Engineer: The target is bacterial redox-active disulfide protein 2: MEIKVLGIGCPNCQALEREVYNALAELGIAASVQKVKELEEITKHGVFVTPALVINGKVKAAGRVPSRAELKRIIQQEATG
The starting antibody Fv, numbered sequentially along each chain, is: VH: QVQLQQSGPELVRPGASVKMSCKASGYTFTFNSIHWVKQRPGQALEWIGMIFPAKAKPTLNQKFRGKATLNVDKSSNTAYMQLSSLTSEDSAVYYCARFDDEHTYWGQGTTLTVSS VL: DIQMTQSPASLSASVGETVTITCRASENIFLNLTWYQQKQGKSPQLLVYNAENLAEGVPSRFSGSGSGTQFSLKINSLQPEDFGGYFCQHLSVGSITFGGGTKLEVK

Computed backbone of the complex, before any changes:
């Protein structure tokens, strides 16, 4: 499972990264987590609001920090599917 | 209190260009993209494009390439949009906006009237 | 690009009635949907973010629901101030697009 946190370093960008790590720890799931800060790379994903959550190449959320419960559901769905 | 304050109404002739502004306050200007949206009377909203102020990095909806140009001035926390080769189809209210979950804010709009 | 199809385009109702407005996305946008109210001559006002969360100060008679491609805004017991325009927006991948709008008018 490959997770990318797209963001330019804003407070919500940092919060999303932290929440992703916390969700993975609570689920006991190992995943590759990459922080993407370069605007050219961010826009290549078709993302025009930050932060954004990308899992296995699909944008799961943009312009927000999902709740812990929502993050766990998203991550778990991608781990099983 | 986040505020996006837009420049006043414009009345221009066909073929001219116009430049309108969106001054941001109440947050760190470089943390969010600024979006521009067009609304003709009685019609749906249409996304023009956005700019990331941190690097002055714009992206336009393909429909507006050659029509709209987006810029920022970080020293004044102001985003700018220039519209060129104006026609009556460009007559609309133009909004700037910041999209950020429950912290989403819109400017008050700039009315552009293109009249011969 | 993701297309947002909103219905109905117009709706007549009386104070005290309950109404529902819908938006359909052309592809899965998960919970990445926003609802706005727009009064004549005014900028959009945030009502619902993330499909179901009420914005600050929005009365509890408003509710949003849905996920994926199907979303609804429900207004229970309409009040006089609720008449006006409503539209949805996605915040997902690609160009940002909006629903066509719904004009809610007093019967």

Analyst: All structures and binding outcomes here are computed, not measured.

Engineer: The first trial is VH Met50Phe + VL Asn32Val. Met50 rests against target Phe48, while Asn32 hydrogen-bonds to target Arg64 and the Lys60 backbone. What happens?

Analyst: Predicted affinity decreases sharply, with no reliable pose. Valine's side chain cannot make those bonds, and phenylalanine may crowd Phe48.

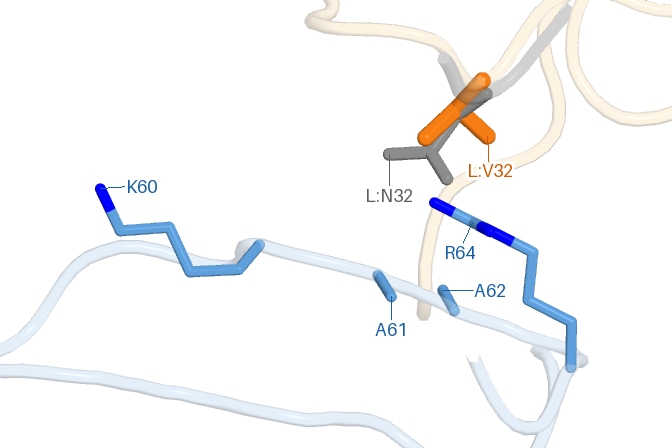
VL Asn32Val overlaid on the parent pose near target Lys60 and Arg64, with the old side chain gray, the new orange and the target blue. The close-ups each come from a single predicted structure, whose polar contacts are dashed; the text counts only contacts that most of the models share.

Engineer: What about VH Thr30Ile + VH Lys57Glu? Thr30 grazes target Ile8, and Lys57 lies against target Leu39 and Glu40.

Analyst: The pair scores far below the parent sequence, and its placement is uncertain. Glutamate beside Glu40 could be repelled.

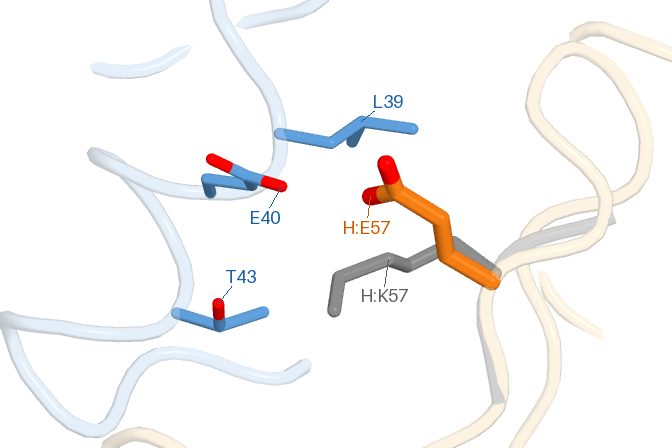
VH Lys57Glu overlaid on the parent pose near target Leu39 and Glu40.

Engineer: And VL Val93Ser, where the CDR-L3 valine contacts target Gly46 and Val59?

Analyst: It is predicted to bind more weakly, without a dependable pose. Small, polar serine probably covers that nonpolar patch poorly.

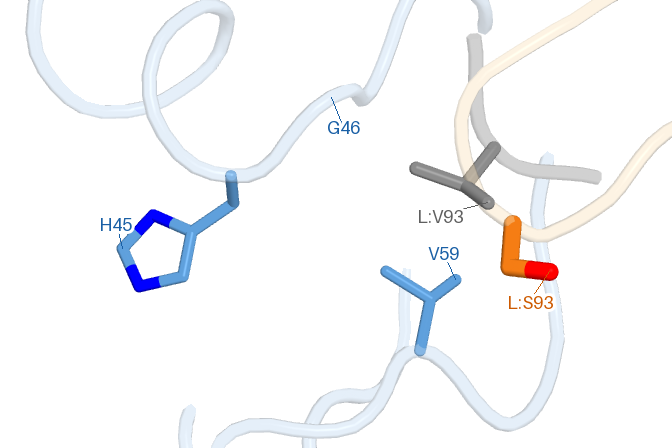
VL Val93Ser near target Gly46 and Val59.

Engineer: Next is VH Met50Leu + VH Lys55Asp, in CDR-H2. The old residues touch target Phe48 and Leu39, respectively.

Analyst: This is computed to be highly unfavorable, leaving the contacts unresolved. Branched leucine may fit worse than flexible methionine, and aspartate lacks lysine's long nonpolar stem.

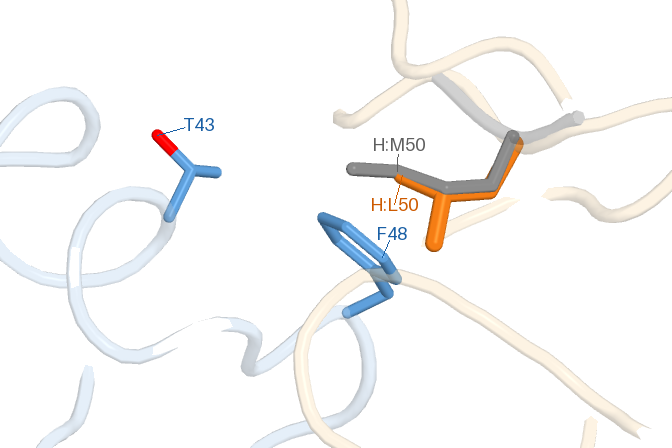
VH Met50Leu overlaid on the parent pose near target Phe48.

Engineer: How about VL Phe30Trp + VL Asn32Asp, in CDR-L1? Phe30 leans on target Lys60, whose backbone Asn32 bonds to.

Analyst: Predicted affinity decreases steeply, and no clear pose emerges. Aspartate might seem suited to target Arg64, but it lacks asparagine's hydrogen-bond donor. The swaps can't be separated here.

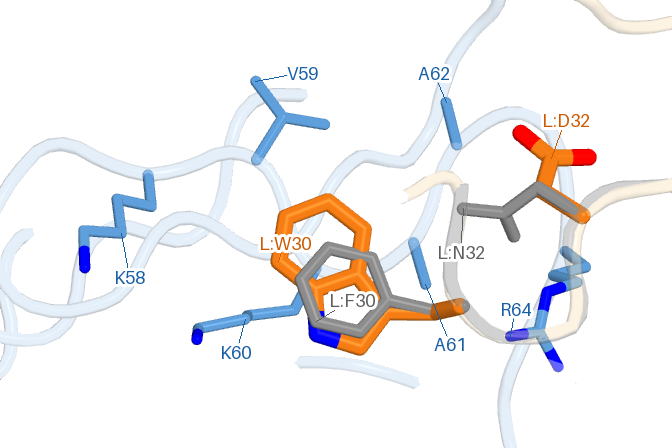
VL Phe30Trp + VL Asn32Asp overlaid on the parent pose near target Lys60 and Arg64.

Engineer: What of VH Lys55Gln + VL Asn50Trp? Lys55 contacts target Leu39, and Asn50 hydrogen-bonds to target Arg64.

Analyst: They are predicted to be strongly deleterious, with no trustworthy pose. Tryptophan may be too bulky beside Arg64, or glutamine may cover Leu39 less well.

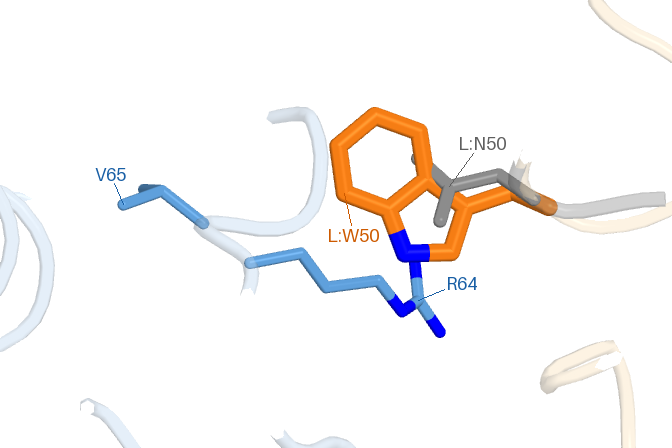
VL Asn50Trp overlaid on the parent pose near target Arg64 and Val65.

Engineer: And VH Asp100Tyr, in CDR-H3? The aspartate only brushes target Asn12 and Gly63.

Analyst: It is predicted to bind more tightly and joins the parent sequence. Tyr100 hydrogen-bonds to target Asn12 and nestles against Pro51, Gly63 and Arg64, though VH Lys57 loses its packing against target Glu40. The ring likely fills space that aspartate leaves empty.

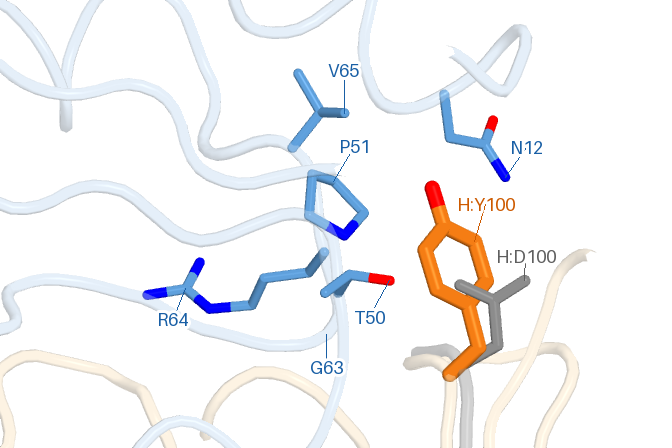
VH Asp100Tyr among target Asn12, Pro51, Gly63 and Arg64.

Engineer: Then VL Leu91Phe + VL Ser92Arg? Leu91 lightly touches target Val49 and Ala62, and Ser92 skims Val59 and Ala62.

Analyst: The variant scores far below the parent sequence. Arg92 bonds to the target Val59 backbone, VL Asn50 gains a bond to target Arg64, and Phe91 only grazes Ala62. These contacts don't explain the drop.

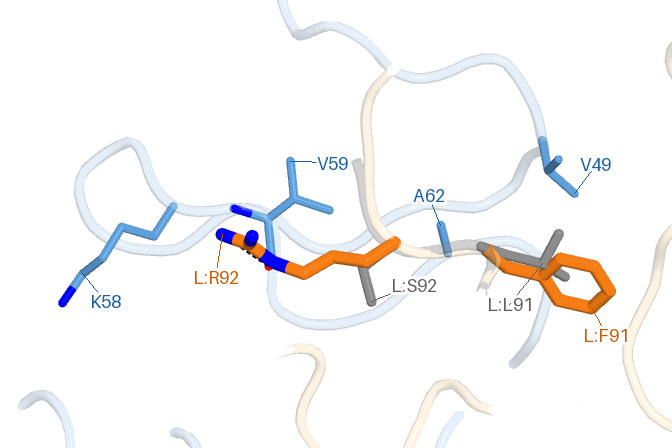
VL Leu91Phe + VL Ser92Arg near target Val49, Val59 and Ala62.

Engineer: What about VH Thr59Trp + VH Asp101Arg? Thr59 flanks target Phe48. Asp101 lies against target Arg64 and bonds backbone to backbone with Gly63.

Analyst: Predicted affinity decreases greatly, and the pose is unreliable. Tryptophan could crowd Phe48, and the new arginine could repel Arg64.

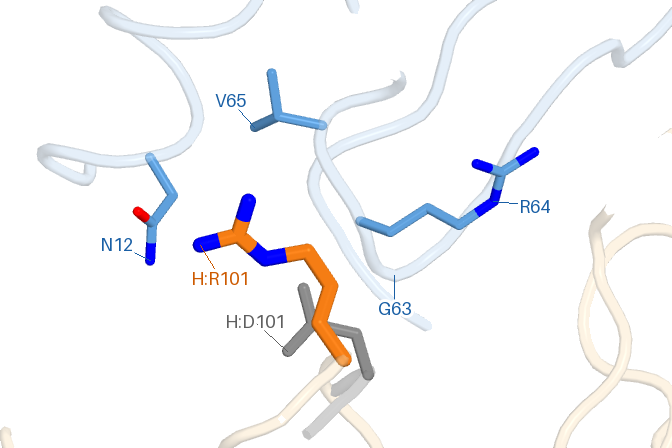
VH Asp101Arg near target Gly63 and Arg64.

Engineer: And VL Leu31Ile + VL Gly94Glu? Leu31 touches target Glu70, while Gly94 shares a backbone hydrogen bond with target Gly46.

Analyst: That is computed to be very unfavorable, with no settled pose. Such a close backbone approach may need glycine, though isoleucine could also contribute.

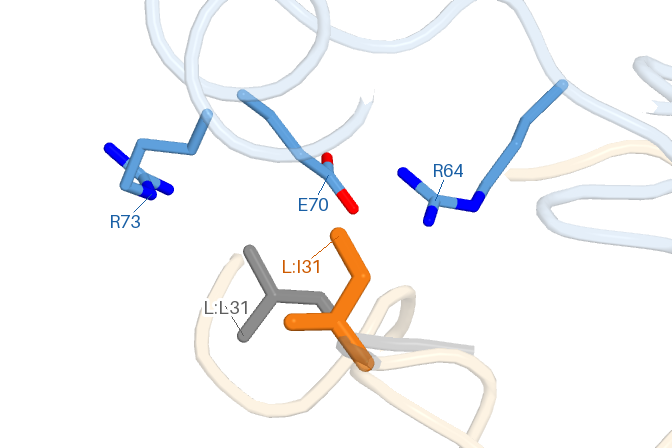
VL Leu31Ile overlaid on the parent pose near target Arg64 and Glu70.

Engineer: How does VL Asn32Tyr fare alone, replacing the amide that bonds to target Lys60 and Arg64?

Analyst: It is predicted to bind far more weakly, with no credible pose. This isolates the position: its compact amide apparently matters, consistent with the valine and aspartate variants.

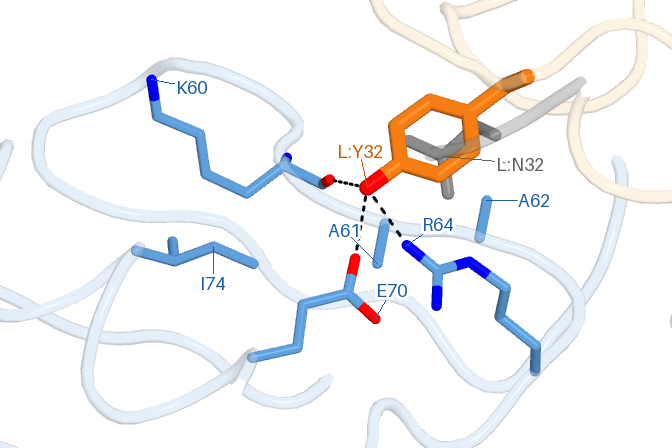
VL Asn32Tyr near target Lys60, Ala62 and Arg64.

Engineer: Next, VH Phe52Tyr + VH Asp101Ser. Phe52 contacts target Leu39, Thr43, Phe48 and Thr50, and Asp101 meets Gly63 and Arg64.

Analyst: The pair is predicted to be neutral, so the parent sequence stays. Tyr52 trades its Thr43 and Phe48 contacts for a hydrogen bond to Thr50. Ser101 keeps the backbone bond and Arg64 contact, suggesting the negative charge is dispensable.

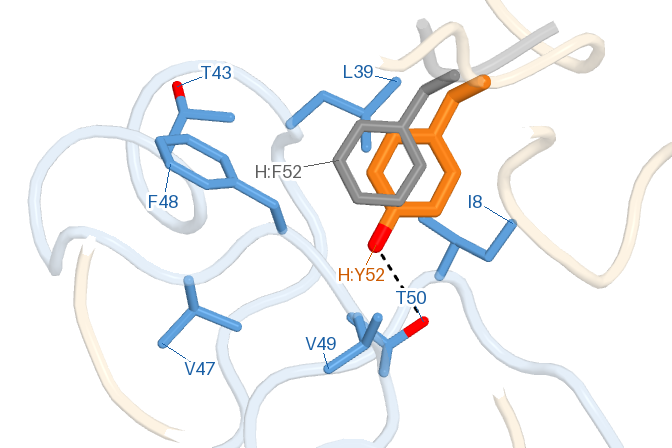
VH Phe52Tyr among target Leu39, Thr43, Phe48 and Thr50.

Engineer: And VL Ser95His, where serine just reaches target Phe48?

Analyst: It scores about level with the parent sequence and isn't kept. Histidine settles against Phe48, but that ring may already be covered well enough.

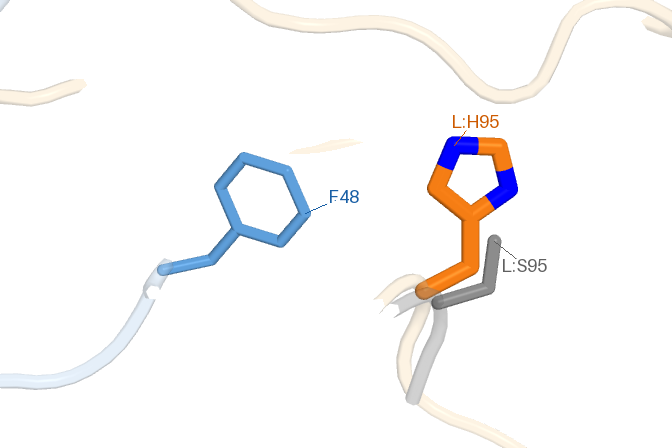
VL Ser95His beside target Phe48.

Engineer: What about combining VH Phe52Tyr + VL Leu31Ile, at the contacts with target Phe48 and Glu70?

Analyst: Predicted affinity decreases. Tyr52 again bonds to target Thr50 and leaves Phe48, now touching Ile8 and Leu39. Ile31 touches target Arg64 and Glu70. Since Tyr52 appears in a neutral pair, isoleucine is the likelier cause, though the contacts don't show why.

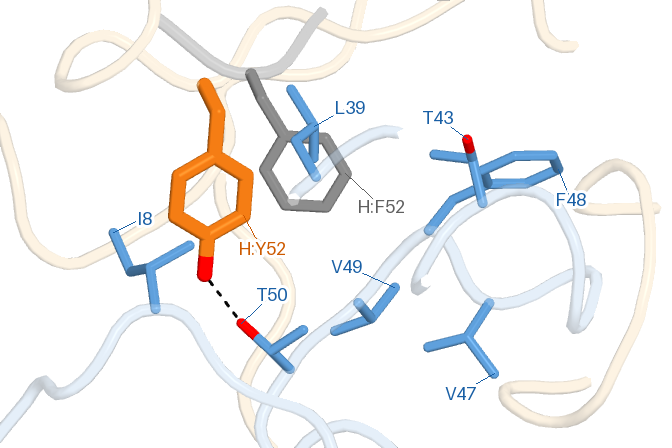
VH Phe52Tyr near target Ile8, Leu39 and Thr50.

Engineer: And VL Phe30Ile + VL Asn32Asp? Both old residues engage target Lys60, and Asn32 also holds Arg64.

Analyst: This is predicted to be severely deleterious. Ile30 still touches Lys60, but Asp32 loses both hydrogen bonds and merely brushes target Ala62. VL Val93 also leaves target Gly46. Losing the amide again seems the likely cause.

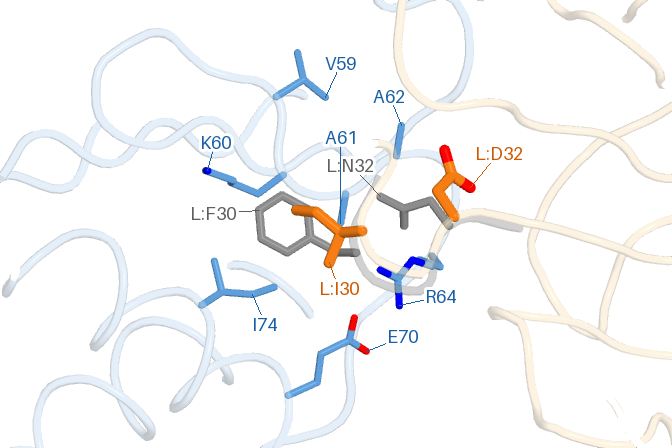
VL Phe30Ile + VL Asn32Asp near target Lys60, Ala62 and Arg64.

Engineer: How about VL Phe30Trp + VL Leu33Phe? Phe30 rests on target Lys60, and Leu33 has no consistent target contact.

Analyst: The pair scores above the parent sequence and is carried forward. Trp30 extends from Lys60 to target Ile74 and Gln77, while Phe33 stays off the target. VH Lys57 loses a salt bridge to target Glu40, and VL Asn50 its packing against target Arg64. The larger ring plausibly helps, though Phe33 might shape the loop. The earlier Trp30 variant probably suffers from its Asp32.

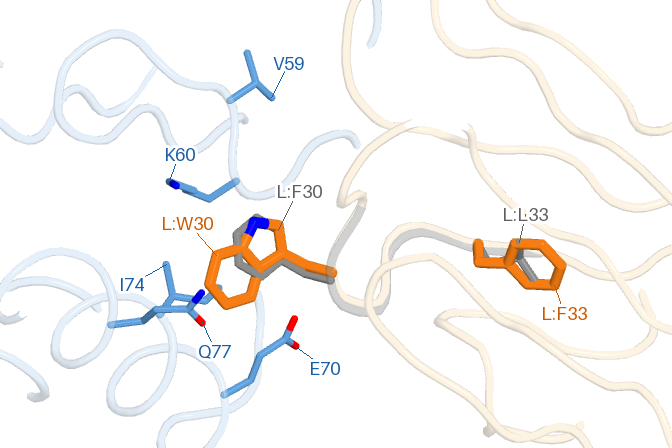
VL Phe30Trp + VL Leu33Phe near target Lys60, Ile74 and Gln77.

Engineer: And VH Asn32Tyr + VL Ser92Gly? This asparagine, in CDR-H1, grazes target Thr50, and Ser92 skims target Gly46, Val59 and Ala62.

Analyst: They are predicted to be beneficial, and both are kept. Tyr32 hydrogen-bonds to target Asn12. Gly92 lightly touches target Val49, Val59, Ala61 and Ala62, while VL Val93 loses target Gly46. Tyrosine's reach or glycine's small size could be responsible.

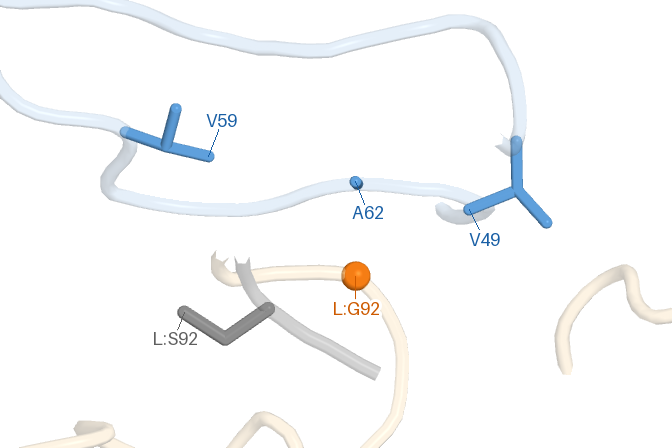
VL Ser92Gly near target Val49, Val59 and Ala62.

Engineer: Which design is best overall?

Analyst: The one carrying VH Asn32Tyr + VH Asp100Tyr + VL Phe30Trp + VL Leu33Phe + VL Ser92Gly. It is predicted to bind far more tightly than the start, with a confidently modelled interface: VH: QVQLQQSGPELVRPGASVKMSCKASGYTFTFYSIHWVKQRPGQALEWIGMIFPAKAKPTLNQKFRGKATLNVDKSSNTAYMQLSSLTSEDSAVYYCARFYDEHTYWGQGTTLTVSS VL: DIQMTQSPASLSASVGETVTITCRASENIWLNFTWYQQKQGKSPQLLVYNAENLAEGVPSRFSGSGSGTQFSLKINSLQPEDFGGYFCQHLGVGSITFGGGTKLEVK

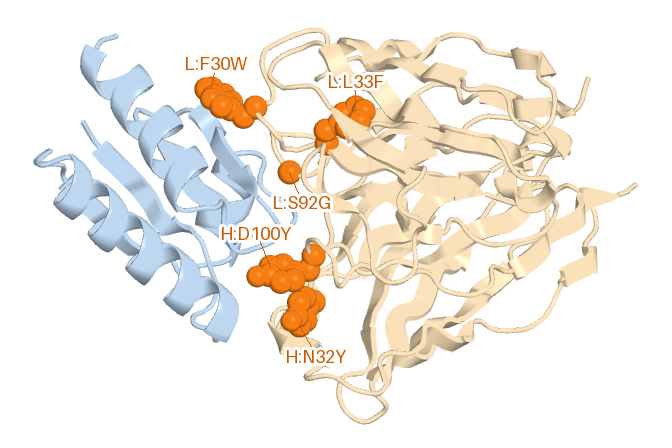
The final complex, with the target pale blue, the binder pale orange and changed side chains as orange spheres.

Engineer: So what does this target want from a binder?

Analyst: The predictions favor enclosing the target's Phe48 loop with VH His35, Trp47, Met50, Phe52 and Thr59, with VH Ser33 and His35 bonding to its backbone. They favor tyrosine reaching target Asn12 from VH 100, and possibly VH 32. In VL, they favor asparagine at 32 for target Lys60 and Arg64, nonpolar valine at 93 for target Val59, and probably tryptophan at 30 for target Lys60 and Ile74.

Above all, they argue against replacing VL Asn32 or making VL 93 small and polar. Less firmly, since the evidence comes from paired swaps, they disfavor changing VH Met50, adding bulk at VL 91, 92 or 94, and placing like charges beside target Glu40 or Arg64.